# Fitting an antibody to a colicin D immunity domain

The antibody Fv studied here covers a largely helical face and an adjoining loop of a colicin D immunity protein domain-containing protein from Nocardiaceae. The helices display a mix of hydrophobic and polar side chains, and the loop is acidic. Every structure and outcome described is a computed prediction, with no binding experiment behind it.

Target sequence: MTKHQISVEAMLSQYRELIEAFVQEEISADDFETNFIRIFTNDKSQMPGSEFIILENLFFDVGDYVSDPVLRDSPEDLSGEQLRERAAVTYSKLFGLE

Starting antibody: VH: EVQLVESGGGLVQPGGSLRLSCAASGFDLSNRWMSWVRQAPGKGLEWVSVILGLDVTYYADSVKGRFTISRHNSKNTLYLQMNSLRAEDTAVYYCARRRRRLDVWGQGTTVTVSS VL: DIVMTQSPSFLSASVGDRVTITCRASQGDDKKLAWYQQKPGKAPKLLIYAADILQSGVPSRFSGSGSGTEFTLTISSLQPEDFATYYCQQAYHYPDLTFGQGTKLEIK

Backbone model:
Amino acid sequence: MTKHQISVEAMLSQYRELIEAFVQEEISADDFETNFIRIFTNDKSQMPGSEFIILENLFFDVGDYVSDPVLRDSPEDLSGEQLRERAAVTYSKLFGLE
Amino acid sequence: EVQLVESGGGLVQPGGSLRLSCAASGFDLSNRWMSWVRQAPGKGLEWVSVILGLDVTYYADSVKGRFTISRHNSKNTLYLQMNSLRAEDTAVYYCARRRRRLDVWGQGTTVTVSS
Amino acid sequence: DIVMTQSPSFLSASVGDRVTITCRASQGDDKKLAWYQQKPGKAPKLLIYAADILQSGVPSRFSGSGSGTEFTLTISSLQPEDFATYYCQQAYHYPDLTFGQGTKLEIK
Repeated sequence: MTKHQISVEAMLSQYRELIEAFVQEEISADDFETNFIRIFTNDKSQMPGSEFIILENLFFDVGDYVSDPVLRDSPEDLSGEQLRERAAVTYSKLFGLE
Repeated sequence: EVQLVESGGGLVQPGGSLRLSCAASGFDLSNRWMSWVRQAPGKGLEWVSVILGLDVTYYADSVKGRFTISRHNSKNTLYLQMNSLRAEDTAVYYCARRRRRLDVWGQGTTVTVSS
Repeated sequence: DIVMTQSPSFLSASVGDRVTITCRASQGDDKKLAWYQQKPGKAPKLLIYAADILQSGVPSRFSGSGSGTEFTLTISSLQPEDFATYYCQQAYHYPDLTFGQGTKLEIK
């Protein structure tokens, strides 16, 4: 692996278990939101590139997640299940080539 | 019926301080990412600050260390504390909902920094 | 830093005309772009997000297209109420967020 690939894998390793647990329904959308925001916003190993863009897109999907259905006022607001679908796509893009 | 209303603008001398407020109605401010955007007279839009989940905050370089974004969830109100004000901070200040697509805007409040 | 350049900076057109405004980003690789309309003395209003998705309540004569670094806002048949300044906004790389310099649309 190149030095770049090693750095990208170090970045991605911080997210793999969290995203997988959410996709597998082992944690709630509220728990995923809290932990993903914490990891992403404190991540000092972020590397520019396509993998970061994929993580960044999921980060912004978390910003569209609205836990209480009564408070959803836009067609772009995500339910917990819609967020899980977005996380599954993210997981496949980052980790699914095995 | 989603609405944002800014207040607290005014005339202030360079080096002074001002706190802007943004009252939200029709949605819960604590469940949304919120931004401040400003517009100098006759100029374009400039992003100033954002507050995310867990009250994580980011600022444009031009205001870092001088401005602080915050919110008071029980009052459903967003704040911008502006310290060490400079003439180039003169602008209409808007609060807006979200970050990448600002879907709700207030009418703005005017800040004038002049000797 | 991402630089957003709109063209033209000023546009003069007649009611009924088709108008096109272009926004170019110094870098970008997806549809992370929004368009705003601002009338004199008023706050901006979101028109288009994700490059081509129309915000609720925006007339269907507005449309967006593009991806990567080049994006277009189109008004298919200009109406008198469309006289305004238009801004694009892109946030390609967190935490960067910038607006284009604006395109002022005037009626001939």

HC and LC mark the antibody's heavy and light chains, each numbered sequentially, and residues without a prefix belong to the target. Each design is built on the best one so far, called the reference, and compared with it. The starting antibody is the first reference.

## CDR-H2 and the light-chain loops

What does HC L54S do? The original leucine, in CDR-H2, rests against target T34 and I37.

The design ranks far lower and is dropped. It cannot be placed reliably on the target, so its contacts are unknown. Serine may be too small and polar to replace the leucine's packing.

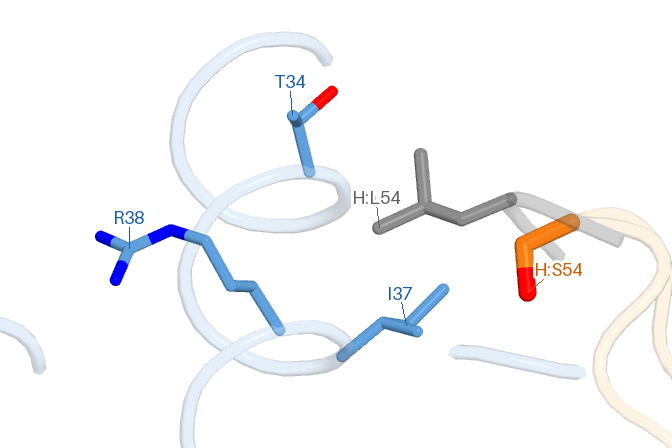
HC L54S near target T34, I37 and R38, with the old side chain gray, the new one orange and target residues blue. Dashes in these pictures mark polar contacts in a single prediction; the description keeps to bonds found in a majority of the models.

How do LC K31E and LC K32R fare together in CDR-L1? LC K31 has no lasting contact, while LC K32 forms a salt bridge with target E56 and a hydrogen bond with N57.

This design is predicted to bind far better and becomes the reference. LC R32 keeps both interactions, adds a hydrogen bond to the I53 backbone and lies against E56 and F60. HC R100 also gains a salt bridge with D64. Arginine's broad guanidinium group plausibly helps, but its effect is not separated from that of LC E31, which makes no steady contact yet reverses a charge.

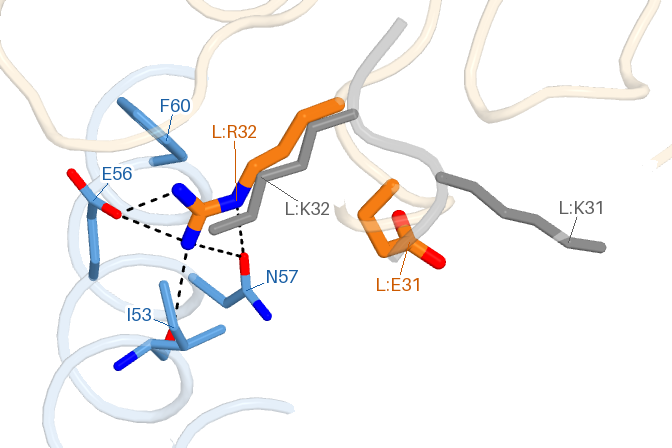
LC K31E and LC K32R with target I53, E56, N57 and F60.

What about LC H93R, in CDR-L3? The histidine only grazes target F52 and E56.

The ranking hardly moves, and the reference stands. Arginine settles against F52 but forms no salt bridge with E56, which may be why its charge adds little.

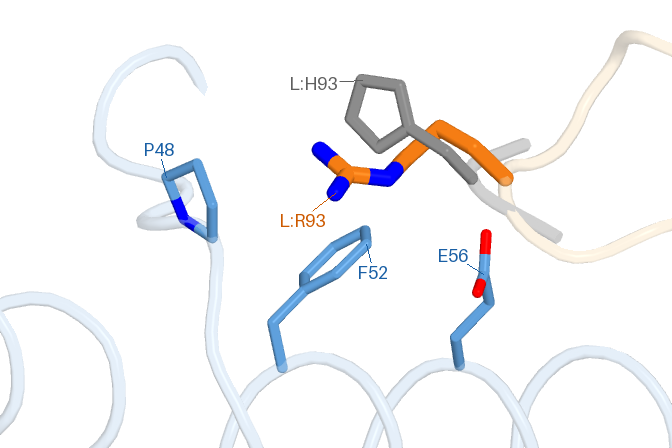
LC H93R with target P48, F52 and E56.

## The acidic loop and the helical face

What happens with HC R32Y, in CDR-H1? The arginine forms salt bridges with target D73 and D77 and a hydrogen bond to the L71 backbone.

Predicted binding is far worse, so the arginine stays. Tyrosine offers only a hydrogen bond to D73. The HC R97 salt bridge to D73 also disappears, as does the packing of LC Y49 on E76 and HC L54 on R38. A neutral ring seems a poor substitute for a positive charge between these aspartates.

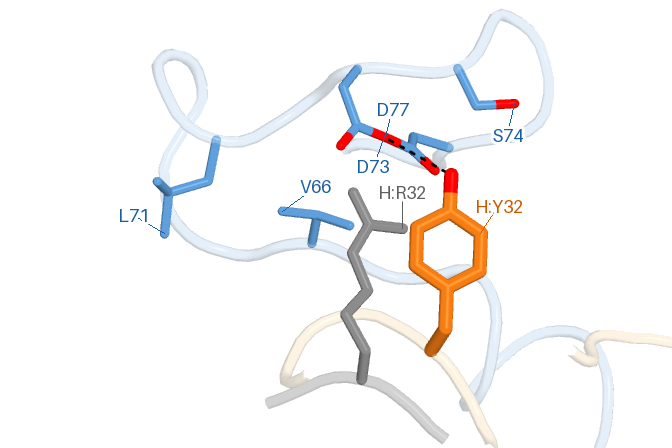
HC R32Y with target L71, D73, S74 and D77.

And if HC R32Y comes with LC Y94F? HC R32 holds target L71, D73 and D77. LC Y94, in CDR-L3, touches F40, E56 and F59 and has a backbone hydrogen bond with E56.

The pair ranks far lower and is discarded. LC F94 keeps the old contacts except F40, while HC Y32 again bonds only to D73 and the HC R97 salt bridge is lost. HC R32Y alone causes a large drop, so this says little about the phenylalanine.

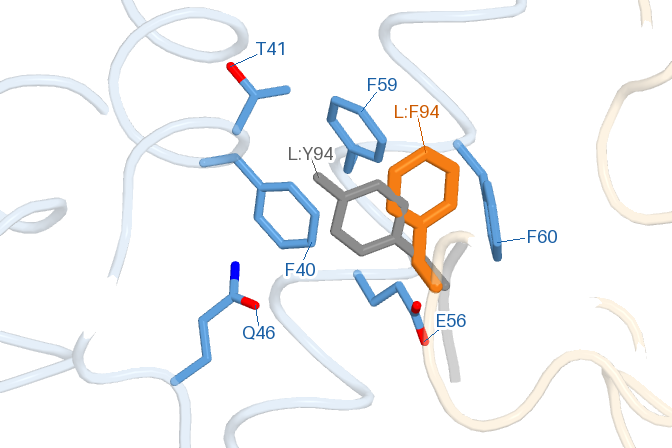
LC Y94F with target F40, E56, F59 and F60.

What follows from pairing HC L54Y with HC R100L? In the reference, HC L54 lies against target I37 and R38. HC R100, in CDR-H3, rests on F60 and forms salt bridges with D61 and D64, though it sits near the like-charged R86.

This design is predicted to bind far worse, and neither mutation is kept. HC Y54 contacts E33, T34 and I37, with hydrogen bonds to the first two. HC L100 still touches F60 but cannot pair with the aspartates. Those lost salt bridges are a likely cause, although the bulkier tyrosine may share the blame.

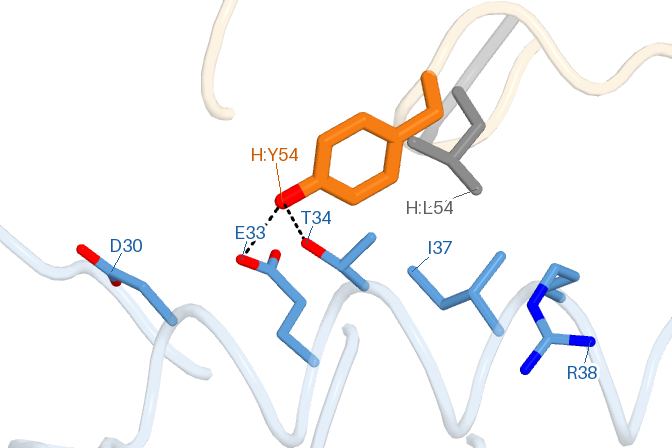
HC L54Y with target E33, T34, I37 and R38.

How does HC R32Y behave alongside HC G53R? The original arginine grips target L71, D73 and D77, while the CDR-H2 glycine just brushes I37.

The design ranks lower and is set aside. HC Y32 again makes its hydrogen bond to D73, and HC R53 reaches E33 with a salt bridge and the V62 backbone with a hydrogen bond. The drop is smaller than with HC R32Y alone, suggesting partial compensation.

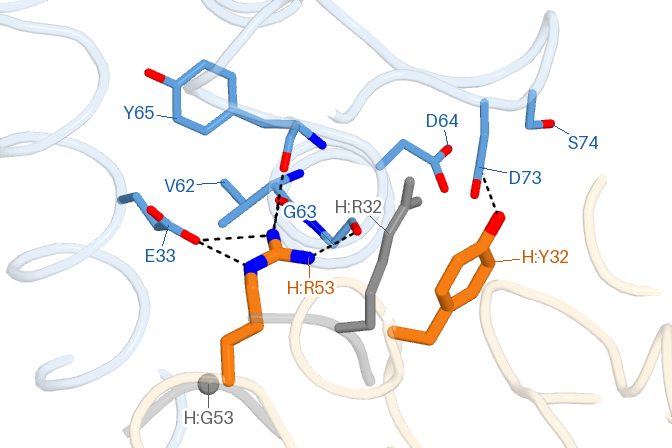
HC R32Y and HC G53R with target E33, V62, D64 and D73.

What is the effect of HC L52T? This CDR-H2 leucine sits against target F59.

The result ranks far below the reference, and leucine is retained. No dependable model of the complex emerges. One inference is that the shorter, more polar threonine cannot cover the aromatic ring.

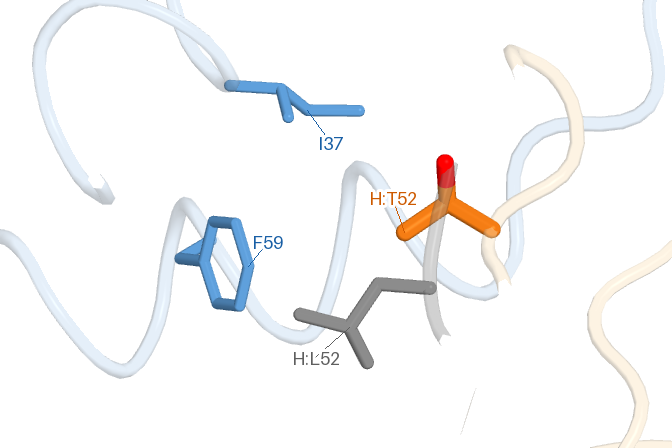
HC L52T with target I37 and F59.

What if HC L52G is combined with HC G53R? HC L52 contacts target F59, and HC G53 scarcely reaches I37.

Binding is predicted to be worse, leaving the reference in place. HC R53 pairs with E33, but HC G52 has no stable contact. HC W33 also loses F60, LC Y92 loses I53 and LC Y94 loses F40. Together with the threonine result, this suggests that the leucine supports the surrounding hydrophobic packing.

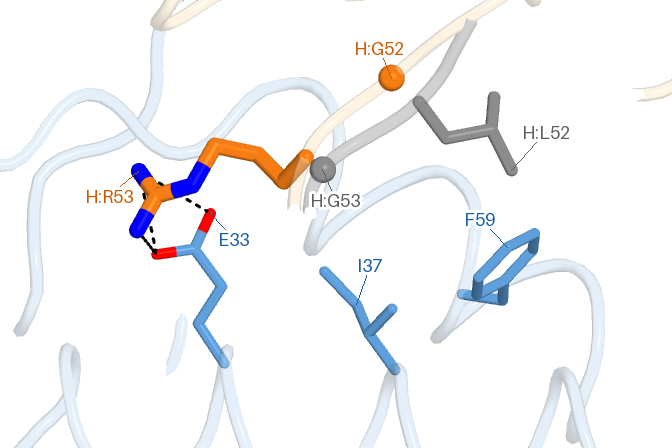
HC L52G and HC G53R with target E33, I37 and F59.

How does the interface respond to HC R97N? This CDR-H3 arginine forms a salt bridge with target D73.

The design ranks far lower and is not carried forward. Its placement is too uncertain to read contacts from, but a short, neutral asparagine cannot make that salt bridge, which probably helps anchor the loop.

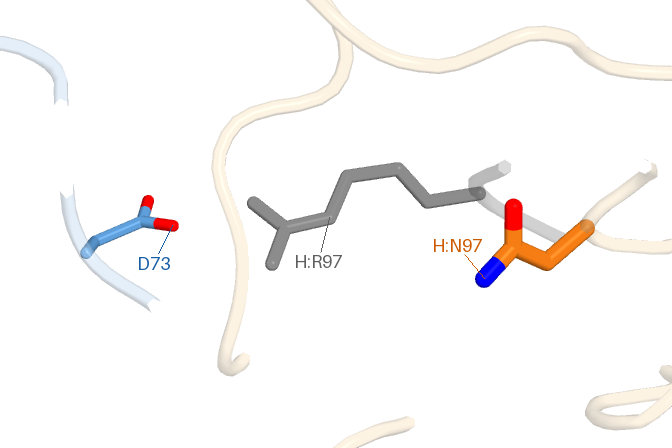
HC R97N with target D73.

What comes of HC V56I together with LC Y94F? The CDR-H2 valine touches target T41. The tyrosine lies against F40, E56 and F59, with a backbone hydrogen bond to E56.

The pair ranks higher and becomes the reference. HC I56 stays on T41, while LC F94 keeps the backbone bond and nestles against F59 and F60. Elsewhere HC L54 gains T34, though HC L52 loses F59 in this model. Both mutations add hydrophobic character, which may suit this face, but neither can be credited alone.

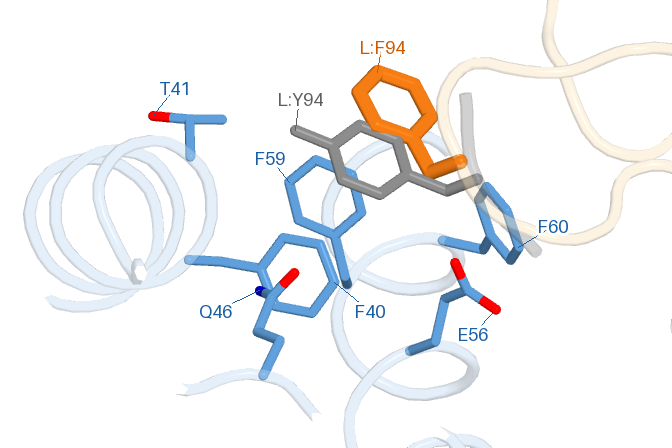
LC Y94F with target F40, T41, E56, F59 and F60.

## CDR-H1, CDR-H3 and their surroundings

Does HC D28T make a difference? This CDR-H1 aspartate has only a glancing contact with target L71.

The design ranks about level with the reference and is not adopted. Threonine touches L71 just as lightly, so the position appears peripheral.

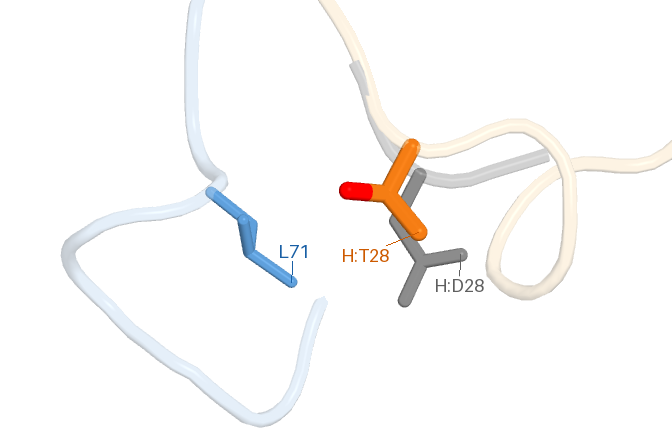
HC D28T with target L71.

What does HC R101H do in CDR-H3? The arginine forms salt bridges with target D64 and E76 and also leans on E76.

This design is predicted to bind better and takes over as the reference. Histidine makes a hydrogen bond to E76. Nearby, HC R99 gains a salt bridge with D64 and packs against D64 and E76, while HC R98 gives up its bonds to D64 and S74. Removing one arginine from a crowded run may let a neighbor fit the acids better.

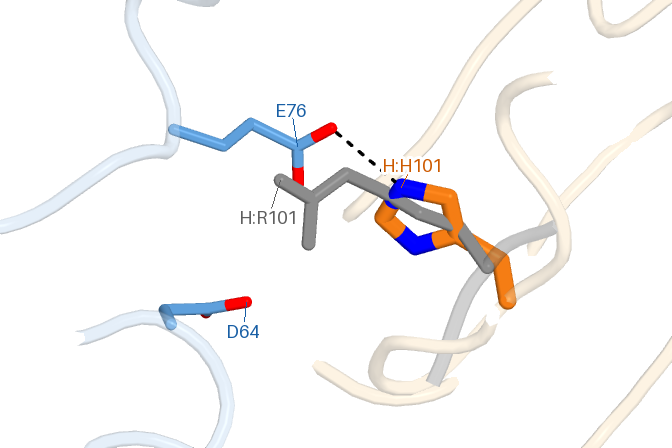
HC R101H with target D64 and E76.

How do HC W33R and LC E31D perform as a pair? The CDR-H1 tryptophan covers target F59, F60 and G63. The glutamate sits near D61, another negative charge.

Predicted binding is about the same, so the reference holds. HC R33 contacts F59 and G63 and trades F60 for a hydrogen bond to the F59 backbone. The shorter LC D31 makes no steady contact. The new bond and reduced repulsion may balance the lost packing.

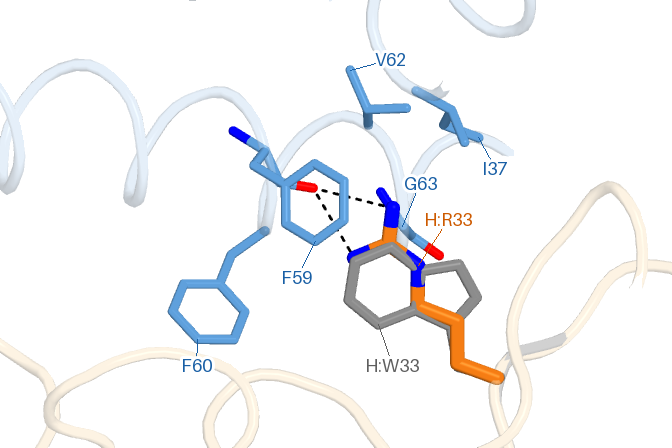
HC W33R with target F59, F60 and G63.

## The rim of the interface

What about HC N31V with LC H93R? The CDR-H1 asparagine skims target L71, and the histidine now rests on F52.

The rank is essentially unchanged, and neither mutation is kept. HC V31 packs against L71, whereas LC R93 leaves F52 and only brushes P48 and E56. A small gain may cancel a small loss, or both sites may matter little.

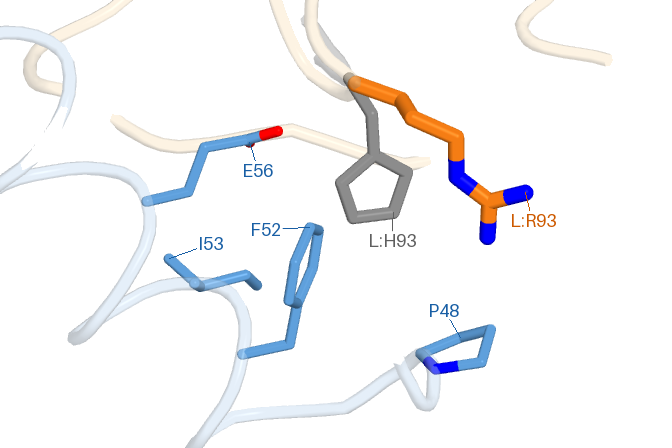
LC H93R with target P48, F52, I53 and E56.

What happens with the framework mutation LC Y49Q? The tyrosine lies against target E76.

The design roughly ties with the reference, which keeps its tyrosine. Glutamine exchanges the packing for a hydrogen bond to E76, apparently an even trade.

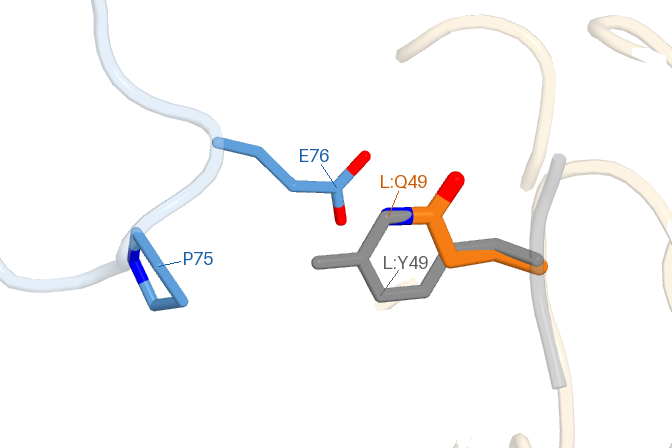
LC Y49Q with target P75 and E76.

How does HC D28L compare? The aspartate is only just within reach of target L71.

It ranks about the same and is left out. Leucine does pack against L71, but as with HC V31, extra contact there seems to be worth little.

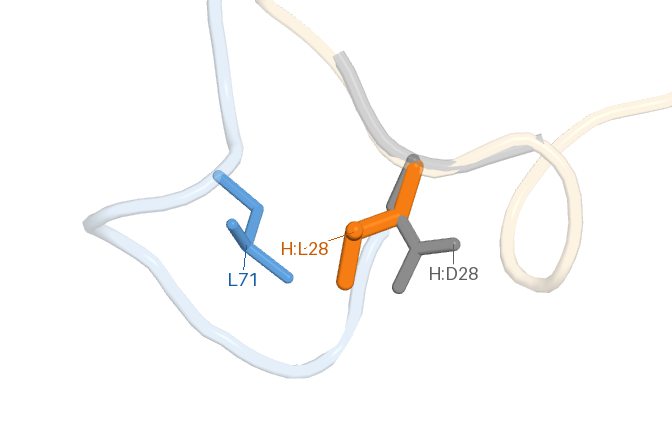
HC D28L with target L71.

What results from HC G53F with LC R32S? The glycine grazes target I37. The arginine lies against I53, E56 and F60, with a salt bridge to E56 and hydrogen bonds to N57 and the I53 backbone.

The design is predicted to bind about as well as the reference and does not replace it. LC S32 has no lasting contact, but HC F53 packs against E33 and I37, and both HC R100 and LC D29 gain hydrogen bonds to N57. These additions may offset the missing arginine, though the two mutations' effects cannot be separated.

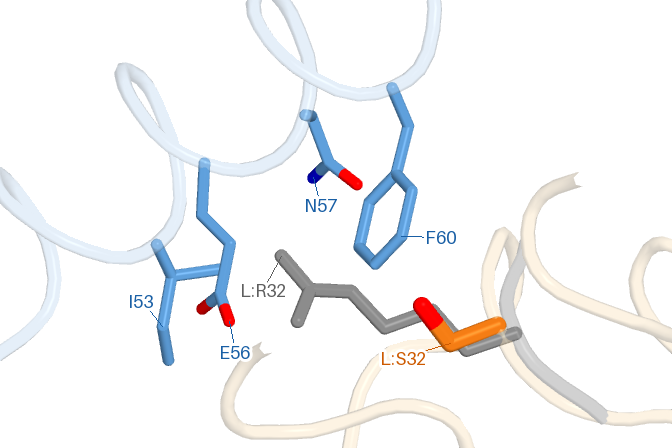
LC R32S with target I53, E56, N57 and F60.

## The whole interface

The best design is the reference established by HC R101H, which also carries HC V56I, LC K31E, LC K32R and LC Y94F. It ranks far higher than the starting antibody, and its interface is predicted with confidence.

Its sequence: VH: EVQLVESGGGLVQPGGSLRLSCAASGFDLSNRWMSWVRQAPGKGLEWVSVILGLDITYYADSVKGRFTISRHNSKNTLYLQMNSLRAEDTAVYYCARRRRHLDVWGQGTTVTVSS VL: DIVMTQSPSFLSASVGDRVTITCRASQGDDERLAWYQQKPGKAPKLLIYAADILQSGVPSRFSGSGSGTEFTLTISSLQPEDFATYYCQQAYHFPDLTFGQGTKLEIK

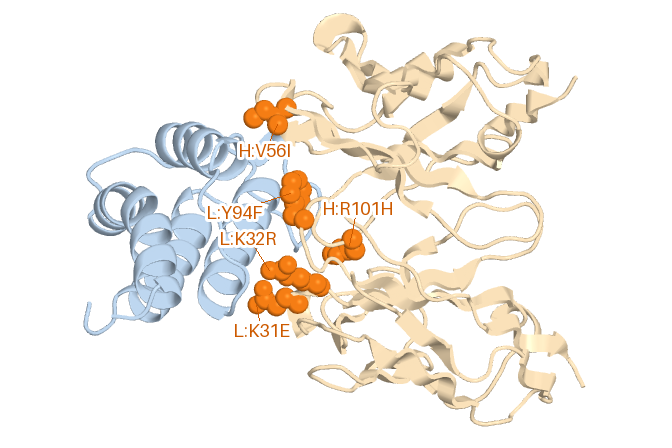
The final complex, with the target pale blue, the antibody pale orange and side chains that differ from the start as orange spheres.

The predictions favor well-placed positive charge against the target's acids: HC R32 and HC R97 at D73, with HC R32 also reaching D77, and probably HC R100 at D61 and D64. More arginine is not always favored, since histidine ranks higher at HC 101, where neighboring HC R99 engages D64 and E76.

On the helices, they favor substantial hydrophobic side chains, with HC L52 at F59 and HC L54 near T34 and R38. HC I56 at T41 and LC F94 at F59 and F60 are favored as a pair. So are LC E31 and LC R32, the latter spanning I53, E56, N57 and F60, although serine is tolerated at LC 32 alongside HC F53.

The changes tried at HC 28, HC 31, LC 49 and LC 93 make little predicted difference. What the predictions advise against is removing the arginines that face D73, or replacing the CDR-H2 leucines with small or polar residues.